The target is a BrnT family toxin from Rhizobiaceae, possibly a single domain of it: MRIVFDEIKRRSNIQKHGYDFDLIEHSFFVAARIFEAKQGRKVAIGPIGPNLISVIFVPLGREGLSVLSMRRASKKERRAYGIV

The starting binder is an antibody Fv: VH: EVKLVESGGGLVQPGGSRKLSCAASGFDFNYYVMAWVRQAPGKGPEWVAFIYRAVTFKYYADTVTGRFTISRENAKNTLYLEMSSLRSEDTAMYYCARRMVDKIKSKRLDYWGQGTSVTVSS VL: DVVMTQTPLSLPVSLGDQASISCRSSQSLPYYSSSYYIHWYLQKPGQSPKLLIYKASNRASGVPDRFSGSGSGTDFTLKISRVEAEDLGVYFCSQDYENSLTFGGGTKLEIK

This is the structural model for those sequences.
């Protein structure tokens, strides 16, 4: 499985949310709870270090995905993951 | 031109402490994962630690966990390594390195400093 | 952890020779983006390591085309088609996976 991202979006995400897409490992997606979102997007919610993280991505066929956004999980997303 | 300049090495007694610094210039430090890598004489390099822009994300090799602390001051373009409980096997040249980032995730180190030597000897 | 084993430990050559350096991983490396995430570094005498080849076969900026990398699975090779004096030093392979980065022990390329 291939994780790709746009450098401009990576830098923007660091500025806006403080999270670097480079933090995302393949094991994140194996352990994450994955939900459908609009327009072919998906949301992966799972832990990275001490934080519960929400990753918005688009599948690229069967072999990869493109990361669009990364931020701390919202209250709603934490509930969907199963943390009360 | 990318430059990474390490300092703070020297001779240390076993059980002692030392803080290394790395001054970075020639690139936007804030957008790069930074690393410490060490190399004992006659040996291959050994990764020591990574630190992300968000400093709560730090990762250590098992050989140094609990004894070394990586940190950075983004406003000063400076990377640090605090070493404690030093042992003879920590004797090495310590390099500051920048992790390359491109469209496809990789952990390759595209720039290394010249290193600062730490010798742990009684 | 993945152990990277390099052979030979020392490779004596004459200038102009072809050189071949092997790196073997203790387990199959992950395959991403039609590439293995194995990298090669050259450390010239008295200098720090410098990135030479990344993702098995891609030359870093400024690296001459006499350097080539290949391999798959557990076996990877760095070749130098015609060794020049500036190529002398110690070559290291490395692999990365997750937040782990491991290096081989090195191959010293030296003049006979």
């Amino acid at each position: 499985m291939r994780i790709v991202f746009d450098e401009i979006k990576r830098r923007s995400n660091i500025q806006k949310h403080g999270y670097d897409f480079d933090l995302i490992e393949h094991s994140f997606f194996v352990a994450a709870r994955i939900f459908e979102a609009k327009q072919g997007r998906k949301v992966a919610i799972g832990p990275i270090g001490p934080n519960l993280i929400s990753v918005i991505f688009v599948p690229l066929g069967r072999e990869g995905l493109s990361v669009l956004s990364m931020r701390r999980a919202s209250k709603k997303e934490r509930r969907a993951y199963g943390i009360v | 031109e990318v430059k990474l300049v390490e300092s703070g090495g020297g001779l240390v007694q076993p059980g002692g402490s030392r803080k290394l610094s790395c001054a970075a210039s020639g690139f936007d430090f804030n957008y790069y994962v930074m690393a410490w890598v060490r190399q004992a004489p006659g040996k291959g390099p050994e990764w020591v630690a990574f630190i992300y822009r968000a400093v709560t994300f730090k990762y250590y090799a098992d050989t140094v966990t609990g004894r070394f602390t990586i940190s950075r001051e983004n406003a000063k373009n400076t990377l640090y390594l605090e070493m404690s409980s030093l042992r003879s096997e920590d004797t090495a040249m310590y390099y500051c390195a920048r992790r390359m980032v491109d469209k496809i995730k990789s952990k390759r180190l595209d720039y290394w400093g010249q290193g600062t030597s730490v010798t742990v000897s009684s | 952890d993945v152990v990277m084993t390099q052979t030979p430990l020392s490779l004596p050559v004459s200038l102009g020779d072809q050189a071949s350096i092997s790196c073997r991983s203790s387990q199959s490396l992950p395959y991403y983006s039609s590439s293995y995430y194995i990298h090669w570094y050259l450390q010239k005498p008295g200098q720090s390591p410098k990135l030479l080849i990344y993702k098995a076969s891609n030359r870093a900026s400024g690296v001459p085309d006499r350097f080539s990398g290949s391999g798959s699975g557990t076996d990877f090779t760095l070749k130098i088609s015609r060794v020049e004096a500036e190529d002398l030093g110690v070559y290291f392979c490395s692999q990365d996976y997750e937040n782990s980065l491991t290096f081989g022990g090195g191959t010293k390329l030296e003049i006979k």

The site centres on an acidic stretch of the target containing Asp20, Asp22 and Glu25. Around it lie a helix bearing Arg10, Arg11, Ile14 and Gln15, the N-terminal segment through Phe5, and nonpolar surface from Tyr19, Leu23 and Ile48. Binder residues are always marked VH or VL, and unmarked residues belong to the target. Numbering is sequential along each chain and follows no antibody scheme. All structures and binding effects here are computed, not measured, and could be mistaken.

Should a variant with VH Tyr52Glu and VL Ser33Glu bind worse than the starting design? Yes, it is predicted to bind far worse. VH Tyr52, in CDR-H2, rests against Asp20, Asp22 and Leu23, while VL Ser33 meets Arg2. The variant cannot be placed reliably, but a carboxylate beside two aspartates plausibly brings repulsion.

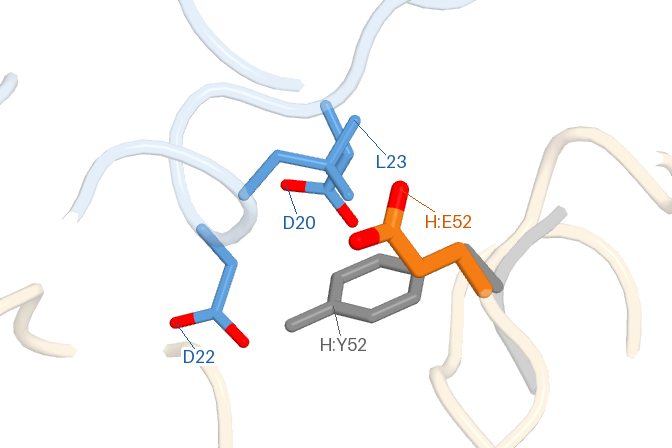
VH Tyr52Glu overlaid on the earlier pose, with the old side chain gray, the new one orange and target Asp20, Asp22 and Leu23 blue. In every panel, a dashed line is a polar contact in that particular model; only those that persist from model to model count as bonds in the text.

Are VH Phe57Met and VH Arg99His tolerated without loss of affinity? No, predicted affinity falls sharply, and no dependable pose emerges. VH Phe57 in CDR-H2 covers Tyr19, Leu23 and Ile48, and VH Arg99 in CDR-H3 forms a salt bridge with Asp22. Methionine lacks the flat ring and histidine is mostly uncharged, so either could be responsible.

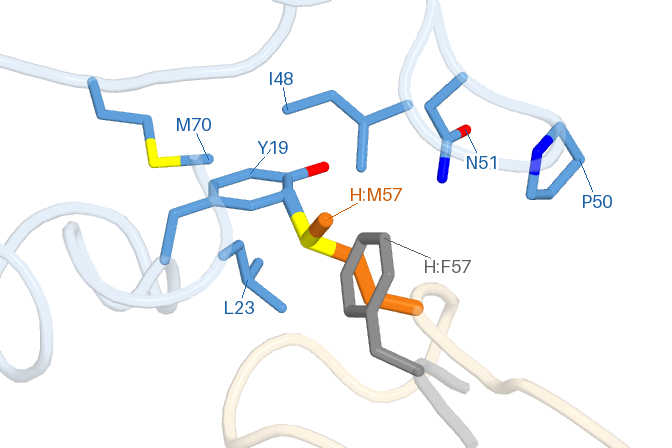
VH Phe57Met near target Tyr19, Leu23 and Ile48.

How do VH Arg99Lys, VH Asp102Leu and VH Ser106Ile affect recognition? Modelled recognition suffers greatly. Of these CDR-H3 residues, VH Arg99 pairs with Asp22, VH Asp102 only grazes Phe5, and VH Ser106 has no lasting contact. The new geometry is uncertain, but keeping a positive charge for Asp22 is not enough in this combination.

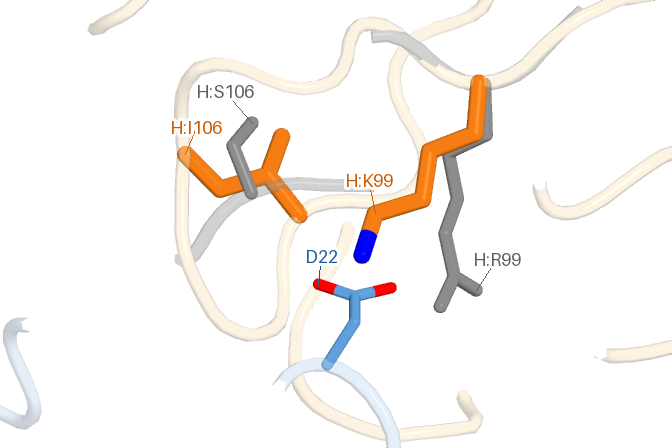
VH Arg99Lys and VH Ser106Ile overlaid on the earlier pose, with target Asp22.

Do VH Tyr52Leu and VH Tyr59Gly leave binding unchanged? No, predicted binding drops steeply, and the pose is unresolved. CDR-H2 loses the ring lying on Asp20, Asp22 and Leu23, plus one that brushes Leu23 and Ile48. Lost packing or a backbone loosened by glycine could explain this.

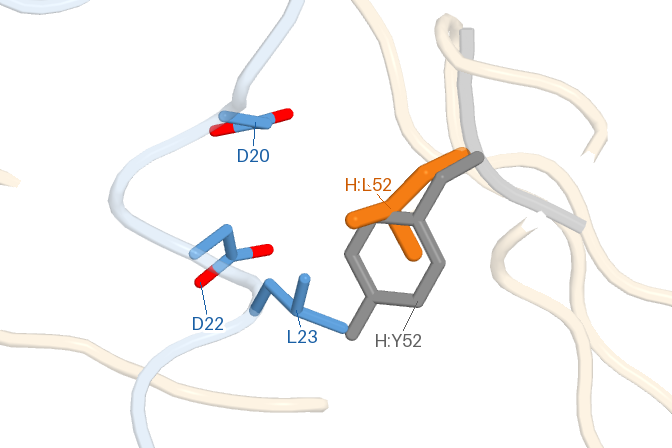
VH Tyr52Leu beside target Asp20, Asp22 and Leu23.

Is the combination of VH Lys103Ser and VL Asn99Arg enhancing, neutral or detrimental? It is predicted to enhance affinity, and this variant becomes the current lead. In CDR-L3, asparagine hardly reaches Glu25, whereas arginine lies against it and forms a salt bridge. VH Ser103 only skims Ile3 and Phe5 in this model, without the lysine's backbone hydrogen bond to Phe5, and VH Val101 gains contact with Asp22. The new charge pair is an appealing explanation, though this round does not separate the mutations.

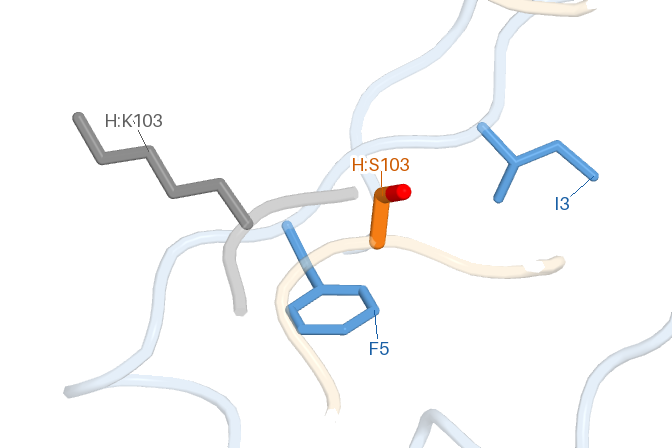
VH Lys103Ser near target Ile3 and Phe5, with the old binder overlaid on the new pose.

Should VH Ser103Thr bind worse than the current lead? No, it should bind about the same, so serine stays. Threonine restores the backbone hydrogen bond to Phe5, but that bond needs no particular side chain, and the extra methyl group seems to add little.

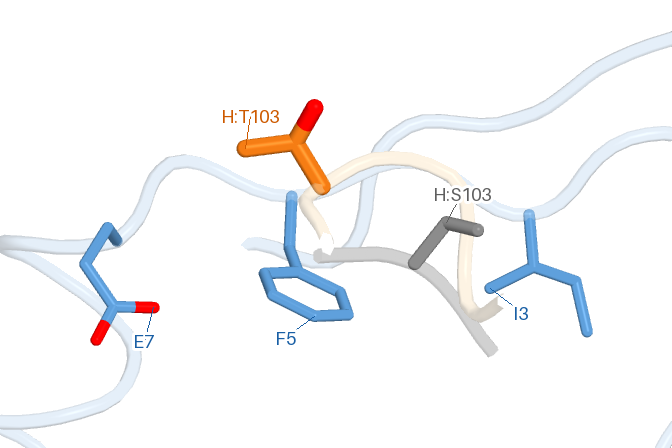
VH Ser103Thr with target Ile3, Phe5 and Glu7.

Can the current lead tolerate VH Ser103Leu with VL Tyr32His? No, much of its predicted affinity is lost. The serine sits lightly by Ile3 and Phe5, and VL Tyr32 in CDR-L1 leans on Met1 and His26. Leucine may crowd the site, or histidine may offer too little surface; without a trustworthy pose, both remain guesses.

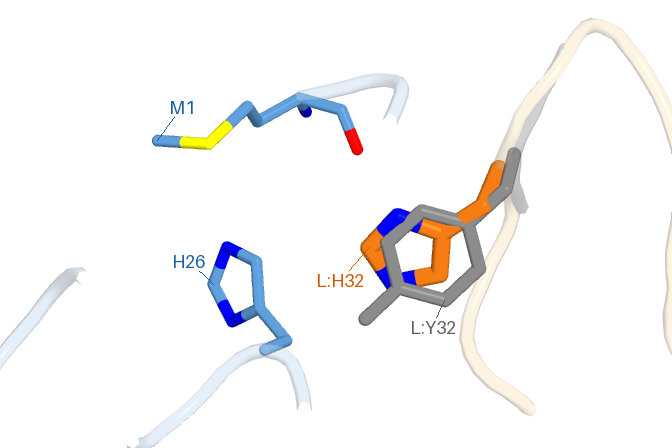
VL Tyr32His overlaid on the earlier pose, with target Met1 and His26.

What happens to recognition with VH Tyr31Lys and VH Tyr52Trp? It is predicted to suffer badly, with no settled pose. VH Tyr31 in CDR-H1 lies along Arg11, Ile14 and Gln15, so lysine would trade an aromatic face for positive charge near arginines. Tryptophan may also be too bulky for the tyrosine's place on Asp22 and Leu23.

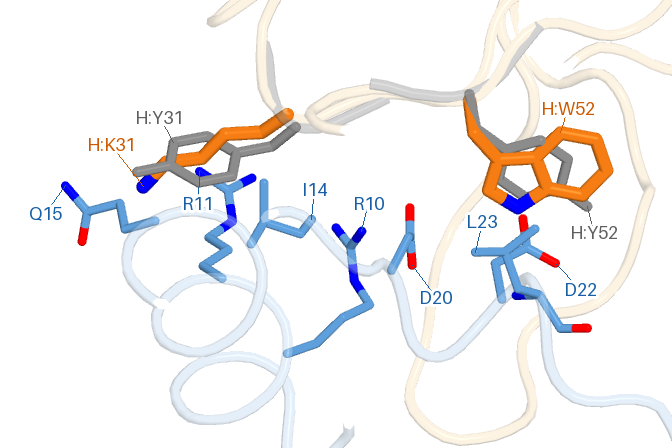
VH Tyr31Lys and VH Tyr52Trp overlaid on the earlier pose, with target Arg11, Ile14, Gln15, Asp22 and Leu23.

Does VH Val101Ile leave binding unchanged? No, predicted binding goes up, and the mutation joins the current lead. Valine touches Phe5 and Asp22, and isoleucine keeps these while also reaching Arg10. An extra carbon on a similarly branched side chain probably fills this space better. VL Tyr32 meanwhile exchanges His26 for Val4.

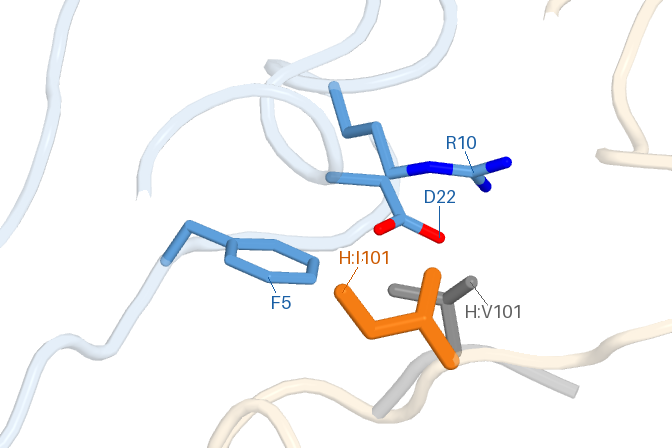
VH Val101Ile among target Phe5, Arg10 and Asp22.

Are VH Asp102Leu and VL Tyr37Glu together enhancing, neutral or detrimental? They are computed to be strongly detrimental. Leucine, like aspartate, only grazes Phe5, and glutamate loses the tyrosine's faint contact with Arg2. However, VH Ile101 comes away from Phe5 and Asp22, suggesting a disturbed CDR-H3. A new salt bridge from VH Asp28 to Arg11 does not compensate.

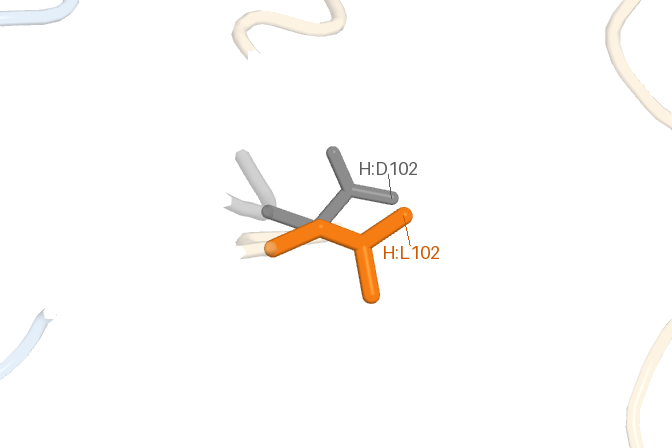
VH Asp102Leu, with no target residue near enough to draw.

Should we expect VH Phe57Ile to bind worse than the current lead? Yes, it is predicted to bind worse. Isoleucine retains Tyr19 and Leu23 but misses Ile48, and VL Tyr32 slips from Arg2 and Val4. Hydrophobicity alone seems insufficient here, probably because spanning the patch takes the breadth of a ring.

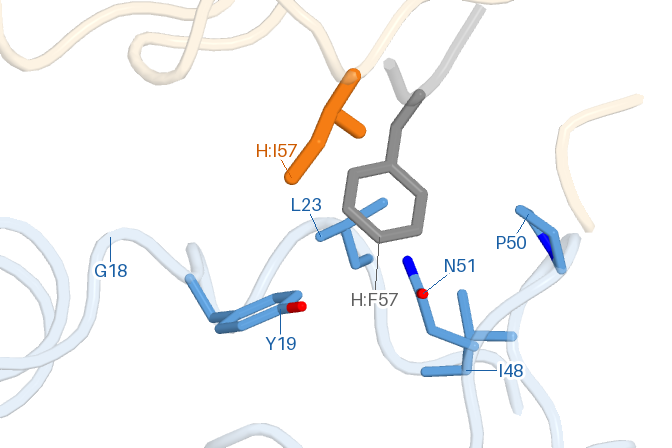
VH Phe57Ile facing target Tyr19, Leu23 and Ile48.

Is VH Ile101Pro tolerated without loss of affinity? No, the predicted loss is large. Packing against Phe5, Arg10 and Asp22 gives way to glancing contact with Glu7 and Arg10. Proline curls back onto its own backbone, so it probably underfills the space and may also bend the loop.

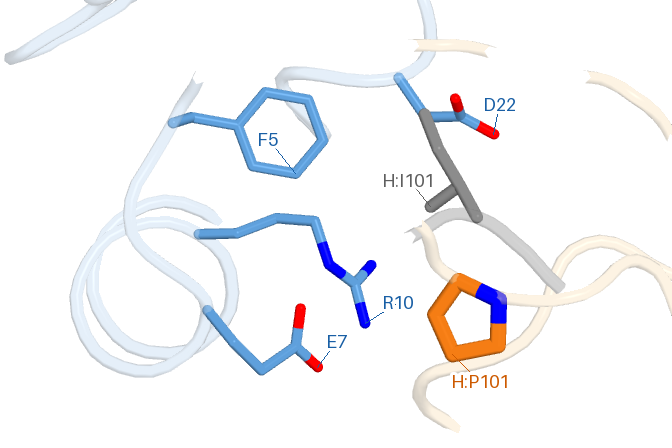
VH Ile101Pro with target Phe5, Glu7, Arg10 and Asp22.

How does recognition respond to VH Ile101Phe, VH Ser103Tyr and VL Tyr32Arg? Modelled recognition suffers severely. Both VH positions keep their contacts, including the backbone hydrogen bond to Phe5 that serine makes in the current lead. VL Arg32, however, abandons the tyrosine's packing against Arg2 and Val4, perhaps repelled by Arg2. That is the visible loss, although strain from the larger VH residues cannot be excluded.

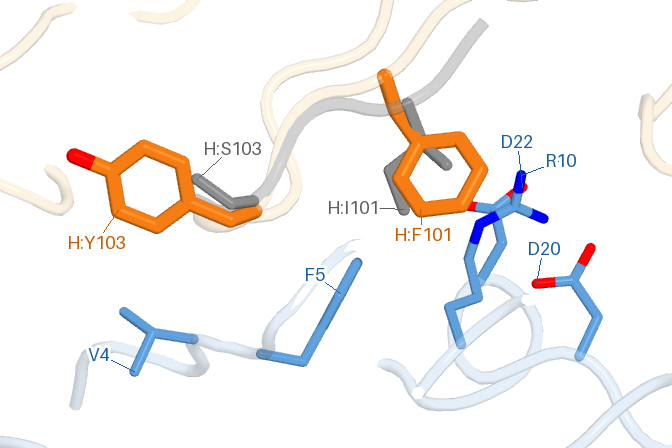
VH Ile101Phe and VH Ser103Tyr with target Val4, Phe5, Arg10 and Asp22.

Is binding unchanged by VH Phe57Leu and the reversion VL Arg99Asn? No, predicted binding falls a long way. Leucine holds Leu23 but loses Tyr19 and Ile48, while asparagine gives up the arginine's hydrogen bond to the Leu23 backbone and scarcely meets Glu25. Both replacements have less reach, and both may contribute.

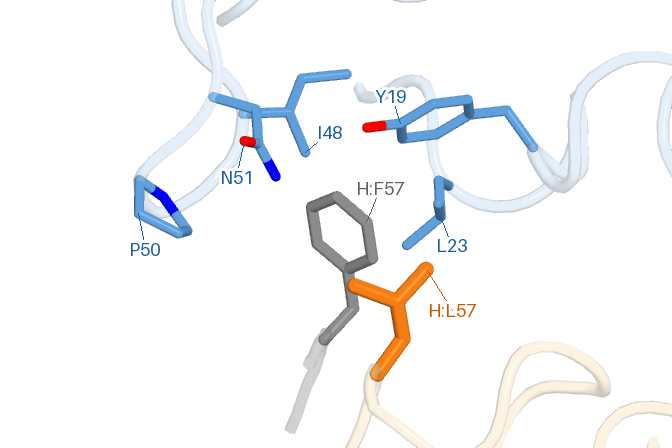
VH Phe57Leu near target Tyr19, Leu23 and Ile48.

How would you classify VH Asp102Tyr: enhancing, neutral or detrimental? It is predicted to be highly detrimental. Direct contacts do not explain this, since either residue merely brushes Phe5. Yet VH Ile101 again loses Phe5 and Asp22, as in the round pairing VH Asp102Leu with VL Tyr37Glu. The aspartate may therefore support the loop shape that positions its neighbour.

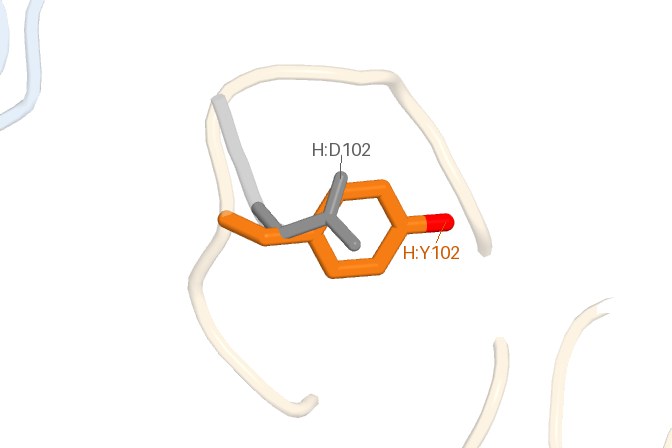
VH Asp102Tyr, with no target residue within drawing distance.

Should a variant with VH Tyr31Phe, VH Ala54Pro and VH Lys107Arg bind worse than the current lead? No, it is expected to bind better, and all three are carried forward. Phenylalanine keeps the helix packing and the backbone hydrogen bond to Arg10, though it loses the hydrogen bond to Gln15. Proline settles against Gly18 and Tyr19, where alanine only skims Gly18. Arginine retains the salt bridges to Asp22 and Glu25 and takes over from VH Lys105 in bonding to the Asp22 backbone. VH Arg53 also gains a main-chain hydrogen bond with Asp20. The fit looks closer, but no single mutation can claim the gain.

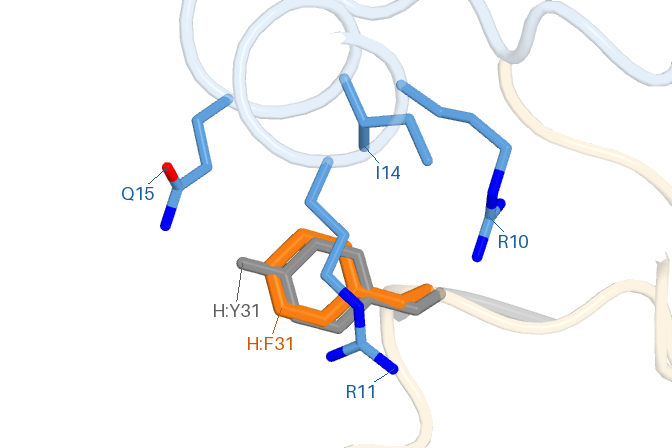
VH Tyr31Phe against target Arg10, Arg11, Ile14 and Gln15.

Is VL Arg99Leu tolerated without loss of affinity? No, predicted affinity declines. Leucine hardly meets Glu25 and can form neither the salt bridge to it nor the hydrogen bond to the Leu23 backbone. This isolated change supports the idea that the arginine's charged tip is useful here.

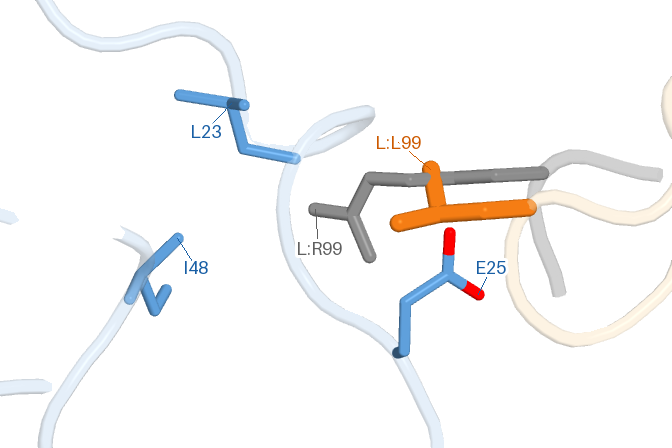
VL Arg99Leu with target Leu23, Glu25 and Ile48.

What do VH Tyr52Phe, VH Ile101Lys and VL Glu98Asn do to recognition? It is predicted to suffer heavily. Phenylalanine preserves the contacts with Asp22 and Leu23, but lysine leaves the isoleucine's niche for Glu7 and ends up near positive Arg11. Asparagine removes a like-charge pairing with Glu25, yet forfeits hydrogen bonds to Ser27 and the His26 backbone. These losses apparently outweigh any relief.

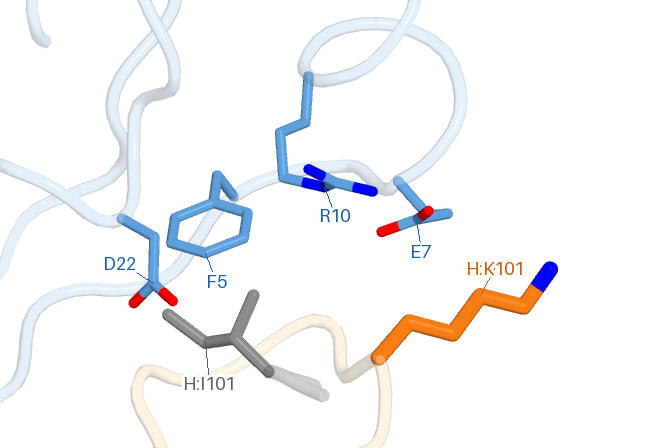
VH Ile101Lys with target Phe5, Glu7, Arg10 and Asp22.

The best design overall carries VH Tyr31Phe, VH Ala54Pro, VH Val101Ile, VH Lys103Ser, VH Lys107Arg and VL Asn99Arg. It is predicted to bind far better than the start, and its interface is modelled with confidence.

Its sequence is: VH: EVKLVESGGGLVQPGGSRKLSCAASGFDFNFYVMAWVRQAPGKGPEWVAFIYRPVTFKYYADTVTGRFTISRENAKNTLYLEMSSLRSEDTAMYYCARRMIDSIKSRRLDYWGQGTSVTVSS VL: DVVMTQTPLSLPVSLGDQASISCRSSQSLPYYSSSYYIHWYLQKPGQSPKLLIYKASNRASGVPDRFSGSGSGTDFTLKISRVEAEDLGVYFCSQDYERSLTFGGGTKLEIK

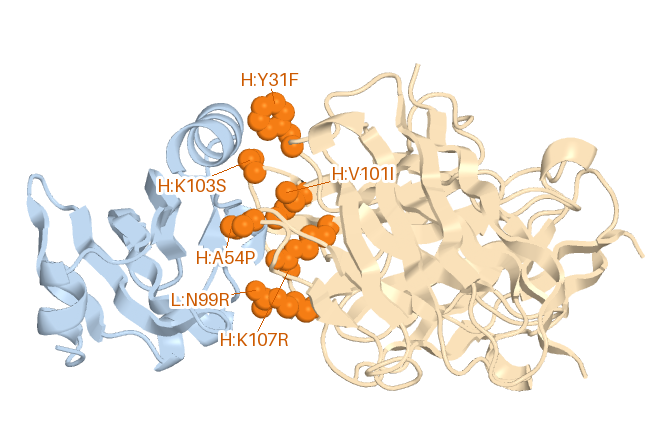
The final complex, with the target pale blue, the binder pale orange and side chains that differ from the start as orange spheres.

Against this target, the predictions favor long, positive side chains around Asp22 and Glu25, supplied by VH Arg99, VH Lys105, VH Arg107 and VL Arg99. Around that centre they favor aromatic rings: VH Phe31 on the helix, VH Tyr52 on Asp22 and Leu23, VH Phe57 across Tyr19, Leu23 and Ile48, and VL Tyr32 on the N-terminal strand. Branched, nonpolar VH Ile101 suits the space by Phe5 and Arg10, VH Pro54 fits against Gly18 and Tyr19, and serine or threonine serves at VH position 103, where the backbone does the bonding.

Single mutations give the clearest warnings: avoid an aliphatic substitute for VH Phe57, proline in place of VH Ile101, a nonpolar replacement for VL Arg99, and a bulky one for VH Asp102, which seems to matter despite its slight contact. Combined mutations suggest, less firmly, keeping acids away from Asp20 and Asp22, and positive charges away from Arg2, Arg10 and Arg11.